Q: A tyrosine sits partway along a strand of TssD, the type VI secretion system tube protein of Tenacibaculum maritimum. What does a minibinder need to fit the surface around it?

The target is: MNTVAKLCIGKDEWELHNTAITYYRCTRVTGRPTTETMGGYVAVRFTPKGNEEMMLDWMFANRMEDGKTAYPRCLYVLKQAEIVFYEGDFNGRILFKYRLEDCSVIYFKESFNTLWGMETSVVFSAAIQYYKDTFNAIPKIL

The starting binder is: GISEKEIERLIRRAEKQLPNPKKEILFRDDDVAILELFRFDGDDGFTQEFYFYDPDGPFKRFFLDGDEDDDFSFDSMFDNPDGPNFFKFDN

A model of the two together, with the target as the first chain:
């Protein structure tokens, strides 16, 4: 393995076993700088260490707008997050990032298995921005 | 708000994804809910899941508006259908 990834939210970090991004209603991006934003869902898996409890607090904080209109809507607690990819190990250079804007938690799973231990899976809904900051860019390609 | 029938349907749909679930509603508001499912995985472990239900939210197709198609699960997001609208990383 020559690439590692972590999820960063404020001061909290998690070393990722897996991540997957599914874009919705996206048009392919061709030849542009990597700052273009795309909406979608982001799944991550990691070994819990306790600080991921903030993700449940975050999910529980979502509320409906207090009854002011005929068209009530959920008020999501939104945060910024990043998934950062490193060369070699976490002391290596940053290869690229996904920045998650207007991020909310919509699914949280915790499982235990006697062979592999504890595992946490989380799905975020976010506006997803791809960018590179330390390597000649490979443009997002159709 | 969210009716008792909608909550029961959400639980039943989640049960199709989680063999032998122990269902529980942790939090309920007239307009949104957090659903908890807990199950033991035989002798080898356990699983607990939390879903944020919002009838107008981005996962509405998973709760009540979709067909009875139960092929999708949150864990299946880590399986890769090839295509330009998908990115996957495995450590």
């Amino acid at each position: 393995m020559n690439t590692v990834a972590k999820l960063c939210i404020g001061k909290d970090e998690w070393e990722l076993h897996n991540t997957a991004i599914t874009y919705y209603r996206c048009t392919r991006v061709t030849g542009r700088p990597t700052t273009e934003t795309m909406g979608g869902y982001v799944a991550v898996r990691f070994t819990p260490k306790g600080n991921e409890e903030m993700m449940l607090d975050w999910m529980f904080a979502n509320r409906m707008e207090d009854g002011k209109t005929a068209y009530p809507r959920c008020l999501y607690v939104l945060k910024q997050a990043e998934i950062v990819f490193y060369e070699g190990d976490f002391n290596g250079r940053i290869l690229f990032k996904y920045r998650l804007e207007d991020c909310s938690v919509i699914y949280f799973k915790e499982s235990f298995n006697t062979l592999w231990g504890m595992e946490t899976s989380v799905v975020f809904s976010a506006a997803i921005q791809y960018y590179k900051d330390t390597f000649n860019a490979i443009p997002k390609i159709l | 708000g969210i009716s008792e029938k909608e909550i029961e349907r959400l639980i039943r749909r989640a049960e199709k994804q989680l063999p032998n679930p122990k269902k529980e509603i942790l939090f309920r508001d007239d307009d949104v809910a957090i659903l908890e499912l807990f199950r033991f995985d035989g002798d080898d472990g356990f699983t607990q899941e939390f879903y944020f239900y919002d009838p107008d939210g981005p996962f509405k197709r998973f709760f009540l508006d979709g067909d009875e198609d139960d092929d999708f699960s949150f864990d299946s997001m880590f399986d890769n259908p090839d295509g330009p609208n998908f990115f996957k990383f495995d450590n």

A: That tyrosine is Y107, a useful landmark as we compare each mutant with the baseline, the best design so far. Nothing is measured in a lab: the structures are computed, and each effect is judged from the predicted interface.

Q: What do F27I and E49Q, in the binder's first and third strands, do?

A: The predicted effect is negative. Neither the start nor this mutant has a reliable placement on the target, so contacts cannot explain it.

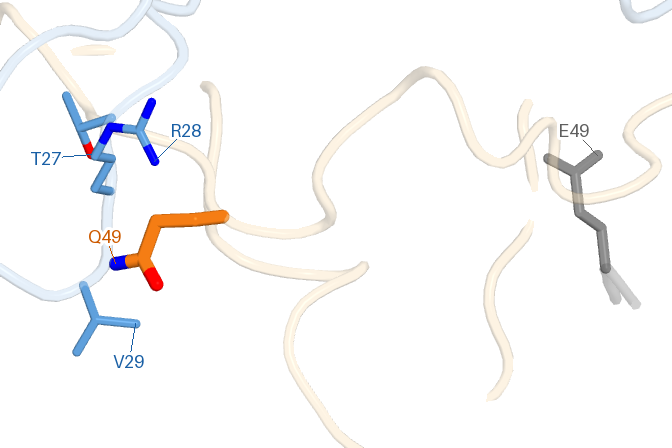
E49Q near target T27, R28 and V29, with the binders overlaid, the old side chain gray, the new one orange and target residues blue. In every panel, a dashed line is a polar contact in that particular model; a bond that most other predictions lack is treated as absent in the text.

Q: And F74S in the third helix, with F86H in the fourth strand?

A: This mutant ranks worse. Two phenylalanines give way to more polar residues, but the binder's position remains too uncertain to say what that costs locally.

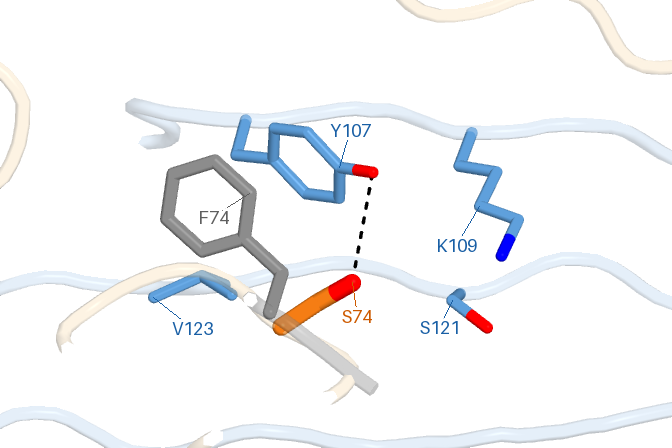
F74S with target Y107, K109, S121 and V123.

Q: What about F27Y with the loop substitution D31M?

A: Computed binding is about unchanged, and there is still no dependable interface to inspect. The start remains the baseline.

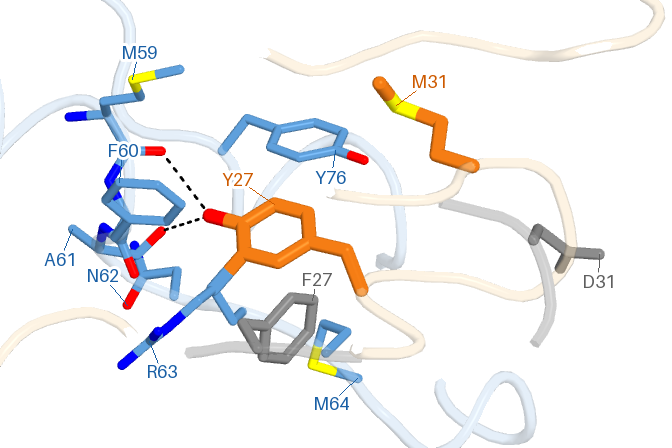
F27Y and D31M, overlaid near target M59, F60, R63 and Y76.

Q: How do F52R in the third strand and F62L in the second helix fare?

A: They bring a predicted gain and become the baseline. The binder now has a defined placement. Its R52 pairs backbone to backbone with target I106, rests against Y76 and I106, and hydrogen-bonds to the backbone of target M59. Binder L62 has no consistent partner, though either substitution could be responsible.

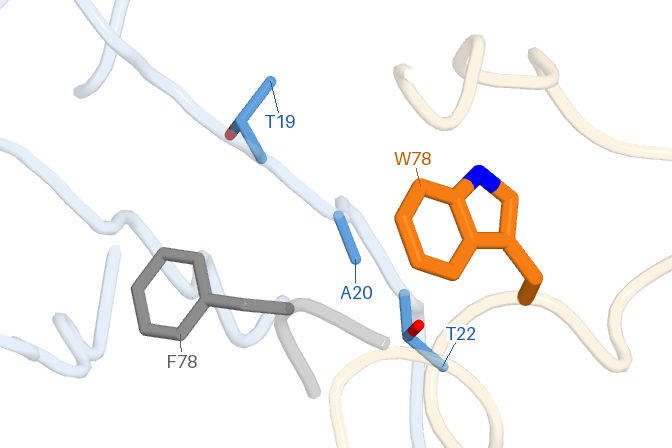
F52R with target M59, L75, Y76 and V105.

Q: Before moving on, how does the mutant that comes between those last two, D41S in the second strand with F78W in the third helix, compare with the start?

A: Computed binding goes down, and neither design is placed well enough to show why. These substitutions are left behind, so the baseline going forward carries only F52R and F62L.

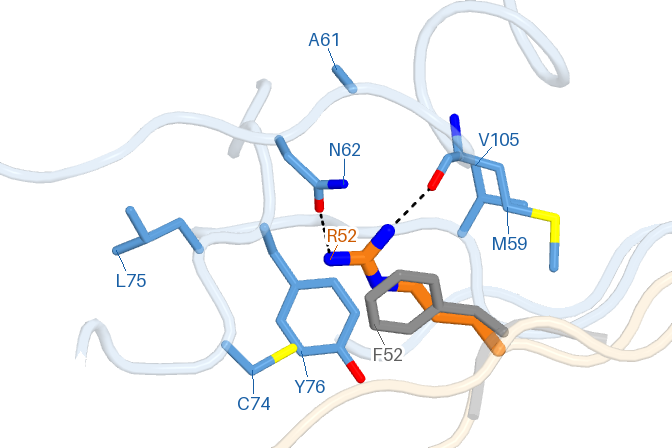
F52R among target M59, A61, N62 and Y76.

Q: From there, what follows from V32R in the second strand and E49D?

A: A large predicted loss, and the placement becomes uncertain again. Binder V32 has no steady contact in the baseline, whereas E49 hydrogen-bonds to target Y107 and lies against Y107 and K109. Aspartate may be too short to keep that arrangement, but the new arginine could also interfere.

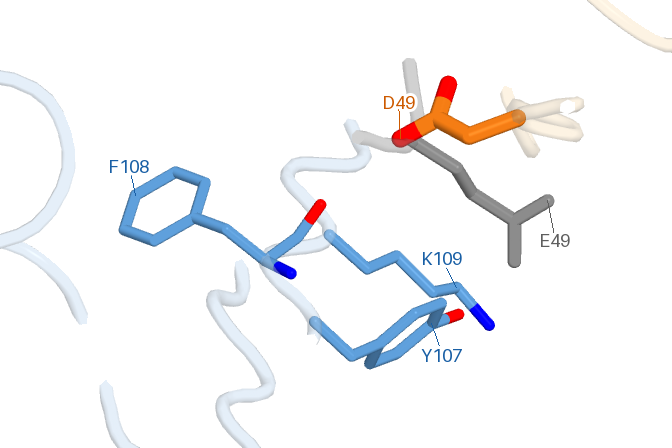
E49D, overlaid beside target Y107, F108 and K109.

Q: What if E49A is paired with the loop substitution N85S?

A: The mutant ranks far worse and cannot be placed reliably. Alanine cannot supply glutamate's hydrogen bond to target Y107. Binder N85 both touches target Y23 and pairs with its backbone, so serine may disturb that region too.

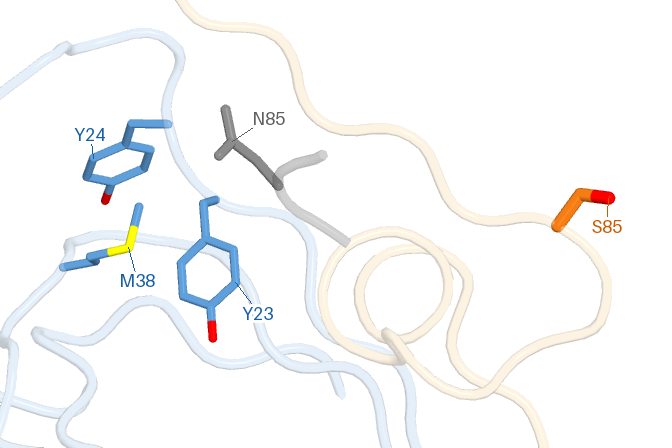
N85S, overlaid beside target Y23, Y24 and M38.

Q: And F27Y together with R52V?

A: Computed binding goes up sharply, and this becomes the baseline. Binder Y27 meets target R63, where F27 has no steady contact, and binder V32 now reaches R63 too. V52 gives up arginine's hydrogen bond to target M59 and its contact with Y76, but keeps the backbone pairing with I106 and nestles against M59 and I106. Valine favors strands and plausibly suits these nonpolar neighbors, although its share of the gain is not isolated.

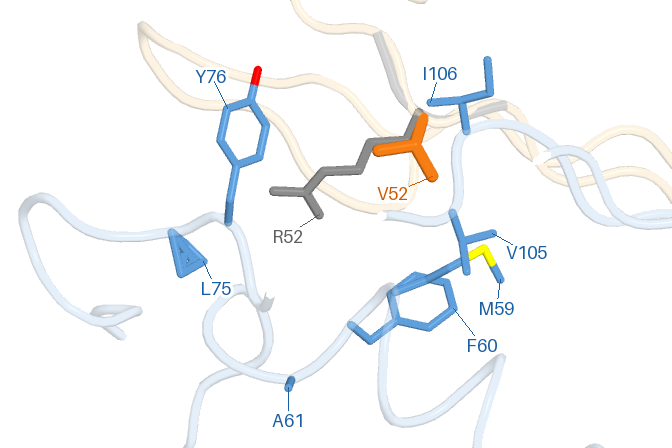
R52V with target M59, F60, Y76 and I106.

Q: What do the loop substitutions D43S and N91L do?

A: The predicted effect is negative. Binder position 43 loses a faint contact with target T114. L91 keeps the backbone bond to target H17 and adds packing against T3, V4, A5 and F85, while binder F87 leaves target I21, F85 and F96 for Y23 and P33. The new packing may come at that neighbor's expense.

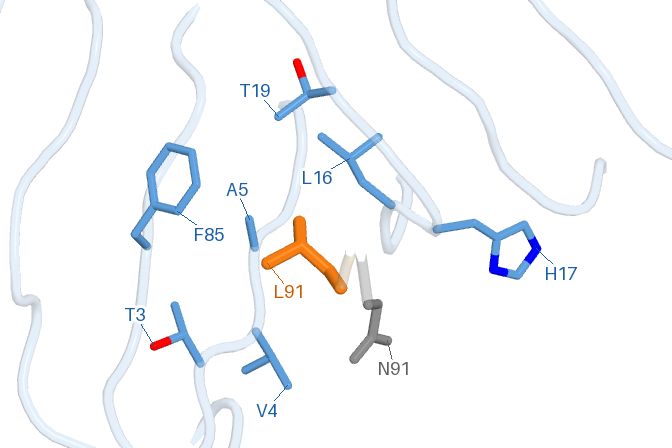
N91L with target T3, V4, A5, H17 and F85.

Q: How about Q17M in the first helix and R61K in the second?

A: That gives a large predicted loss. Binder Q17 only grazes target Y107, and R61 grazes Y24 and Y41; neither replacement holds a steady contact. Binder Y27 and V32 also part from target R63. The faint direct contacts hardly explain an effect this size.

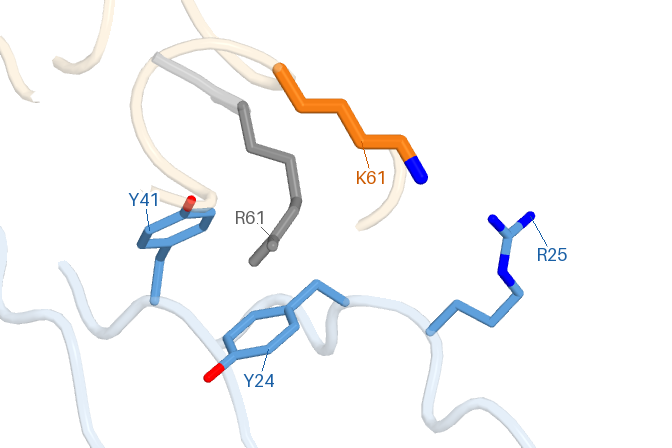
R61K with target Y24, R25 and Y41.

Q: What happens with K88L and F89L in the fourth strand?

A: The mutant ranks about level, and the baseline stays. Position 88 only brushes the target either way. L89 retains phenylalanine's contacts with target T3, A5 and F85, while its backbone bond moves from T19 to H17, and that of binder F87 moves from I21 to T19. The strand seems to slide into a comparable pairing.

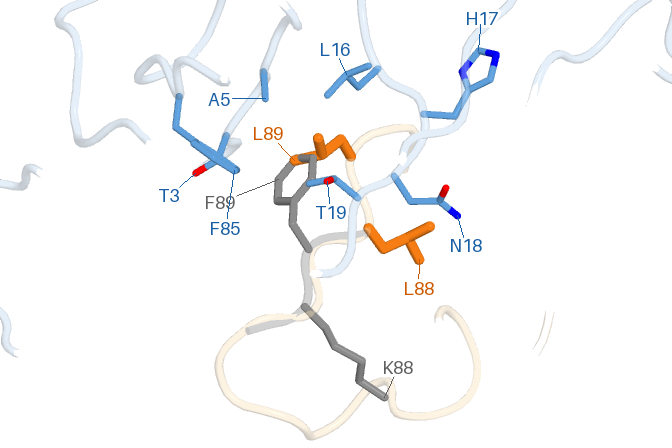
K88L and F89L, overlaid near target T3, A5, H17, T19 and F85.

Q: And V32L with R61L?

A: This pair is expected to reduce affinity greatly. Binder V32 sits against target R63, but L32 only skims R63 and L75. L61 makes firmer contact with target Y24 than arginine does. Leucine may fit position 32 poorly, or arginine may matter at 61, since both mutants that replace it rank far worse.

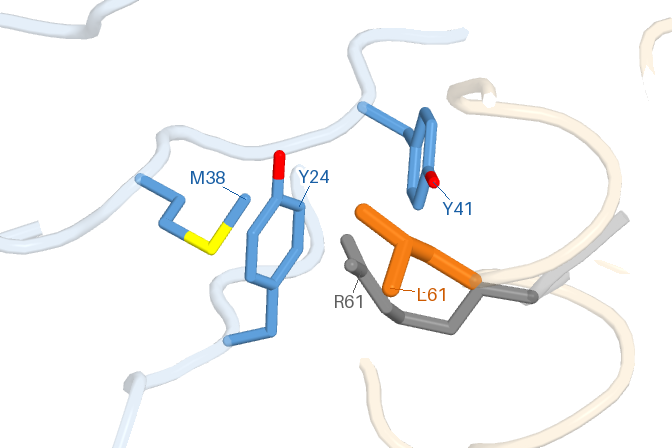
R61L with target Y24, M38 and Y41.

Q: What about L26S in the first strand and P58T in the second helix?

A: Computed binding drops steeply, leaving no trustworthy placement. In the baseline, binder L26 leans on target F60, while P58 fits against target Y41 and S125 and hydrogen-bonds through its backbone to Y41. Serine offers little nonpolar surface and threonine lacks proline's rigid ring, so either could loosen the fit.

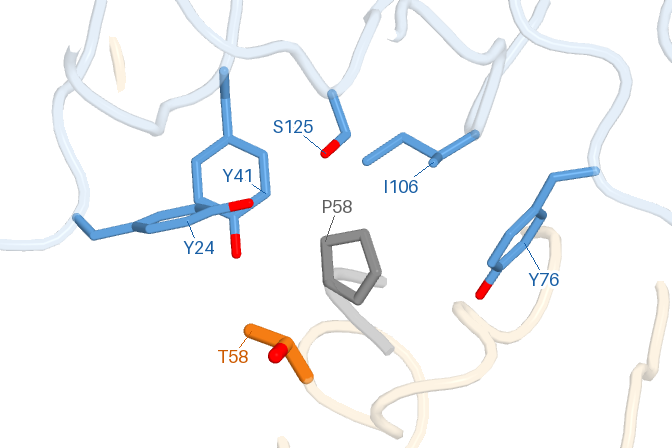
P58T, overlaid near target Y41, I106 and S125.

Q: How does L62I with F78R compare?

A: It ranks far worse, and the binder shifts. In this baseline L62 contacts target Y41, which I62 does not. Binder F78 covers target N18, T19, A43, V44 and R45, whereas R78 merely brushes T22. Replacing a broad aromatic contact with a positive charge near target R45 is a likely cost.

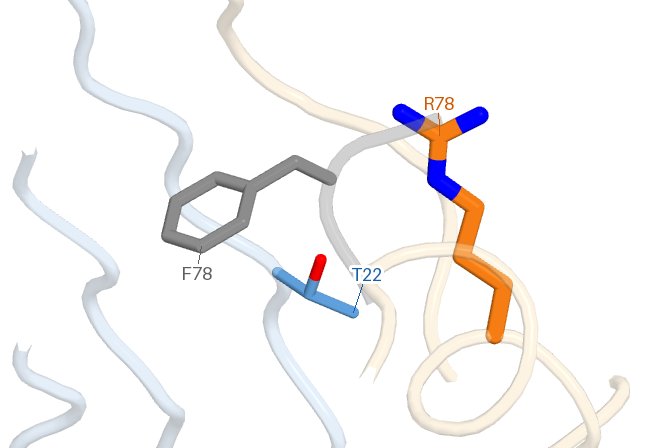
F78R, overlaid beside target T22.

Q: What do V32E and L62V do together?

A: The predicted effect is strongly negative, again with a shifted binder. E32 trades target R63 for a glancing contact with Y71, so the opposite charges form no salt bridge. V62 loses target Y41, and binder L26 and I34 leave target F60. Like isoleucine, valine branches close to the backbone, which may suit this helix less well than leucine.

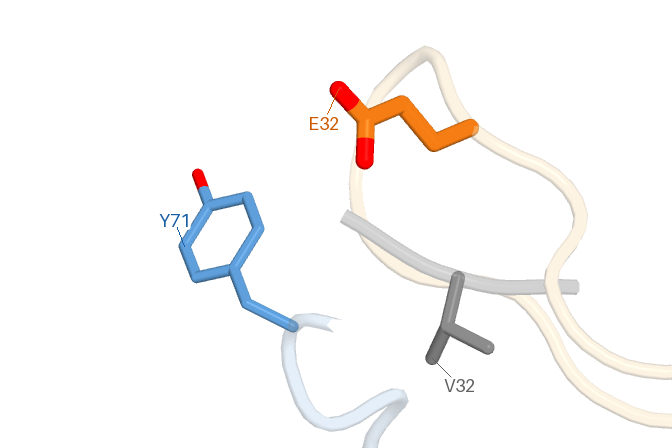
V32E, overlaid beside target Y71.

Q: And E49K with L62P?

A: Computed binding goes down a long way. Binder K49 still lies against target Y107 and K109, but loses the hydrogen bond to Y107 and brings like charges together. P62 scarcely reaches target Y41, and binder P58 loses Y41 and S125, perhaps because the added proline distorts the helix.

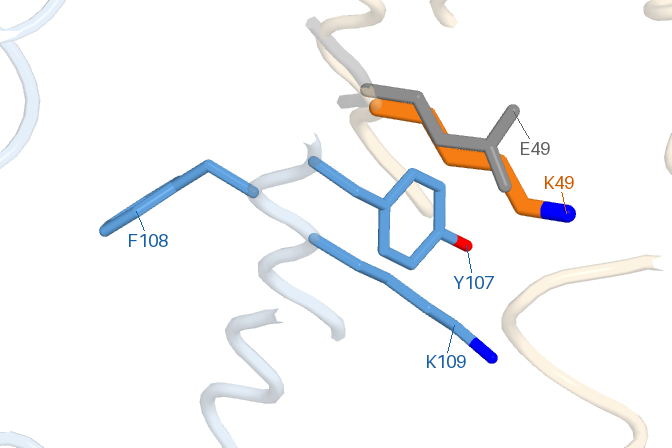
E49K with target Y107, F108 and K109.

Q: Which design ranks best overall?

A: The one carrying F27Y, F52V and F62L relative to the start, over which it shows a large predicted gain.

Its sequence is: GISEKEIERLIRRAEKQLPNPKKEILYRDDDVAILELFRFDGDDGFTQEFYVYDPDGPFKRLFLDGDEDDDFSFDSMFDNPDGPNFFKFDN

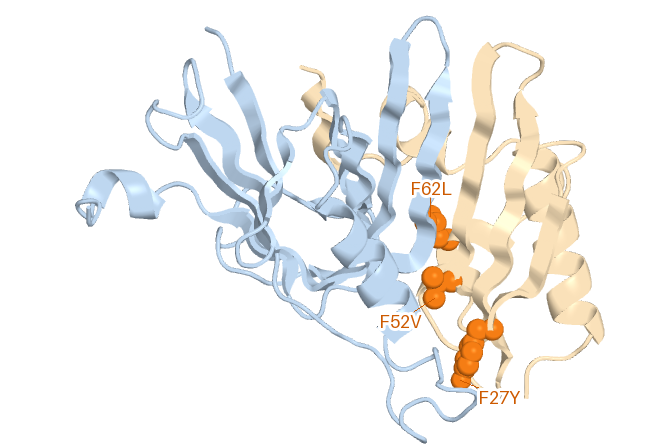
The whole final complex, with the target pale blue, the binder pale orange and the side chains changed by F27Y, F52V and F62L as orange spheres.

Q: So what does this target want from a binder?

A: The predictions favor backbone pairing along two target strands: the binder's third strand follows I106 to T114, and its fourth strand and tail follow H17 to I21. On the third, they favor glutamate at 49 for target Y107 and K109, and compact valine at 52 for M59 and I106. Binder L26, I34 and F50 cover target F60, while Y27 and V32 meet R63.

In the binder's helices, they favor proline at 58 and leucine at 62 against target Y41, arginine at 61, and phenylalanines at 74 and 78 on the target's sheet. Binder F87 and a nonpolar residue at 89, phenylalanine or leucine, pack around target F85.

Because the substitutions come in pairs, these individual preferences are inferences. With that caution, the predictions argue against shortening E49 or reversing its charge, making 26, 32 or 78 polar, and putting isoleucine, valine or proline at 62.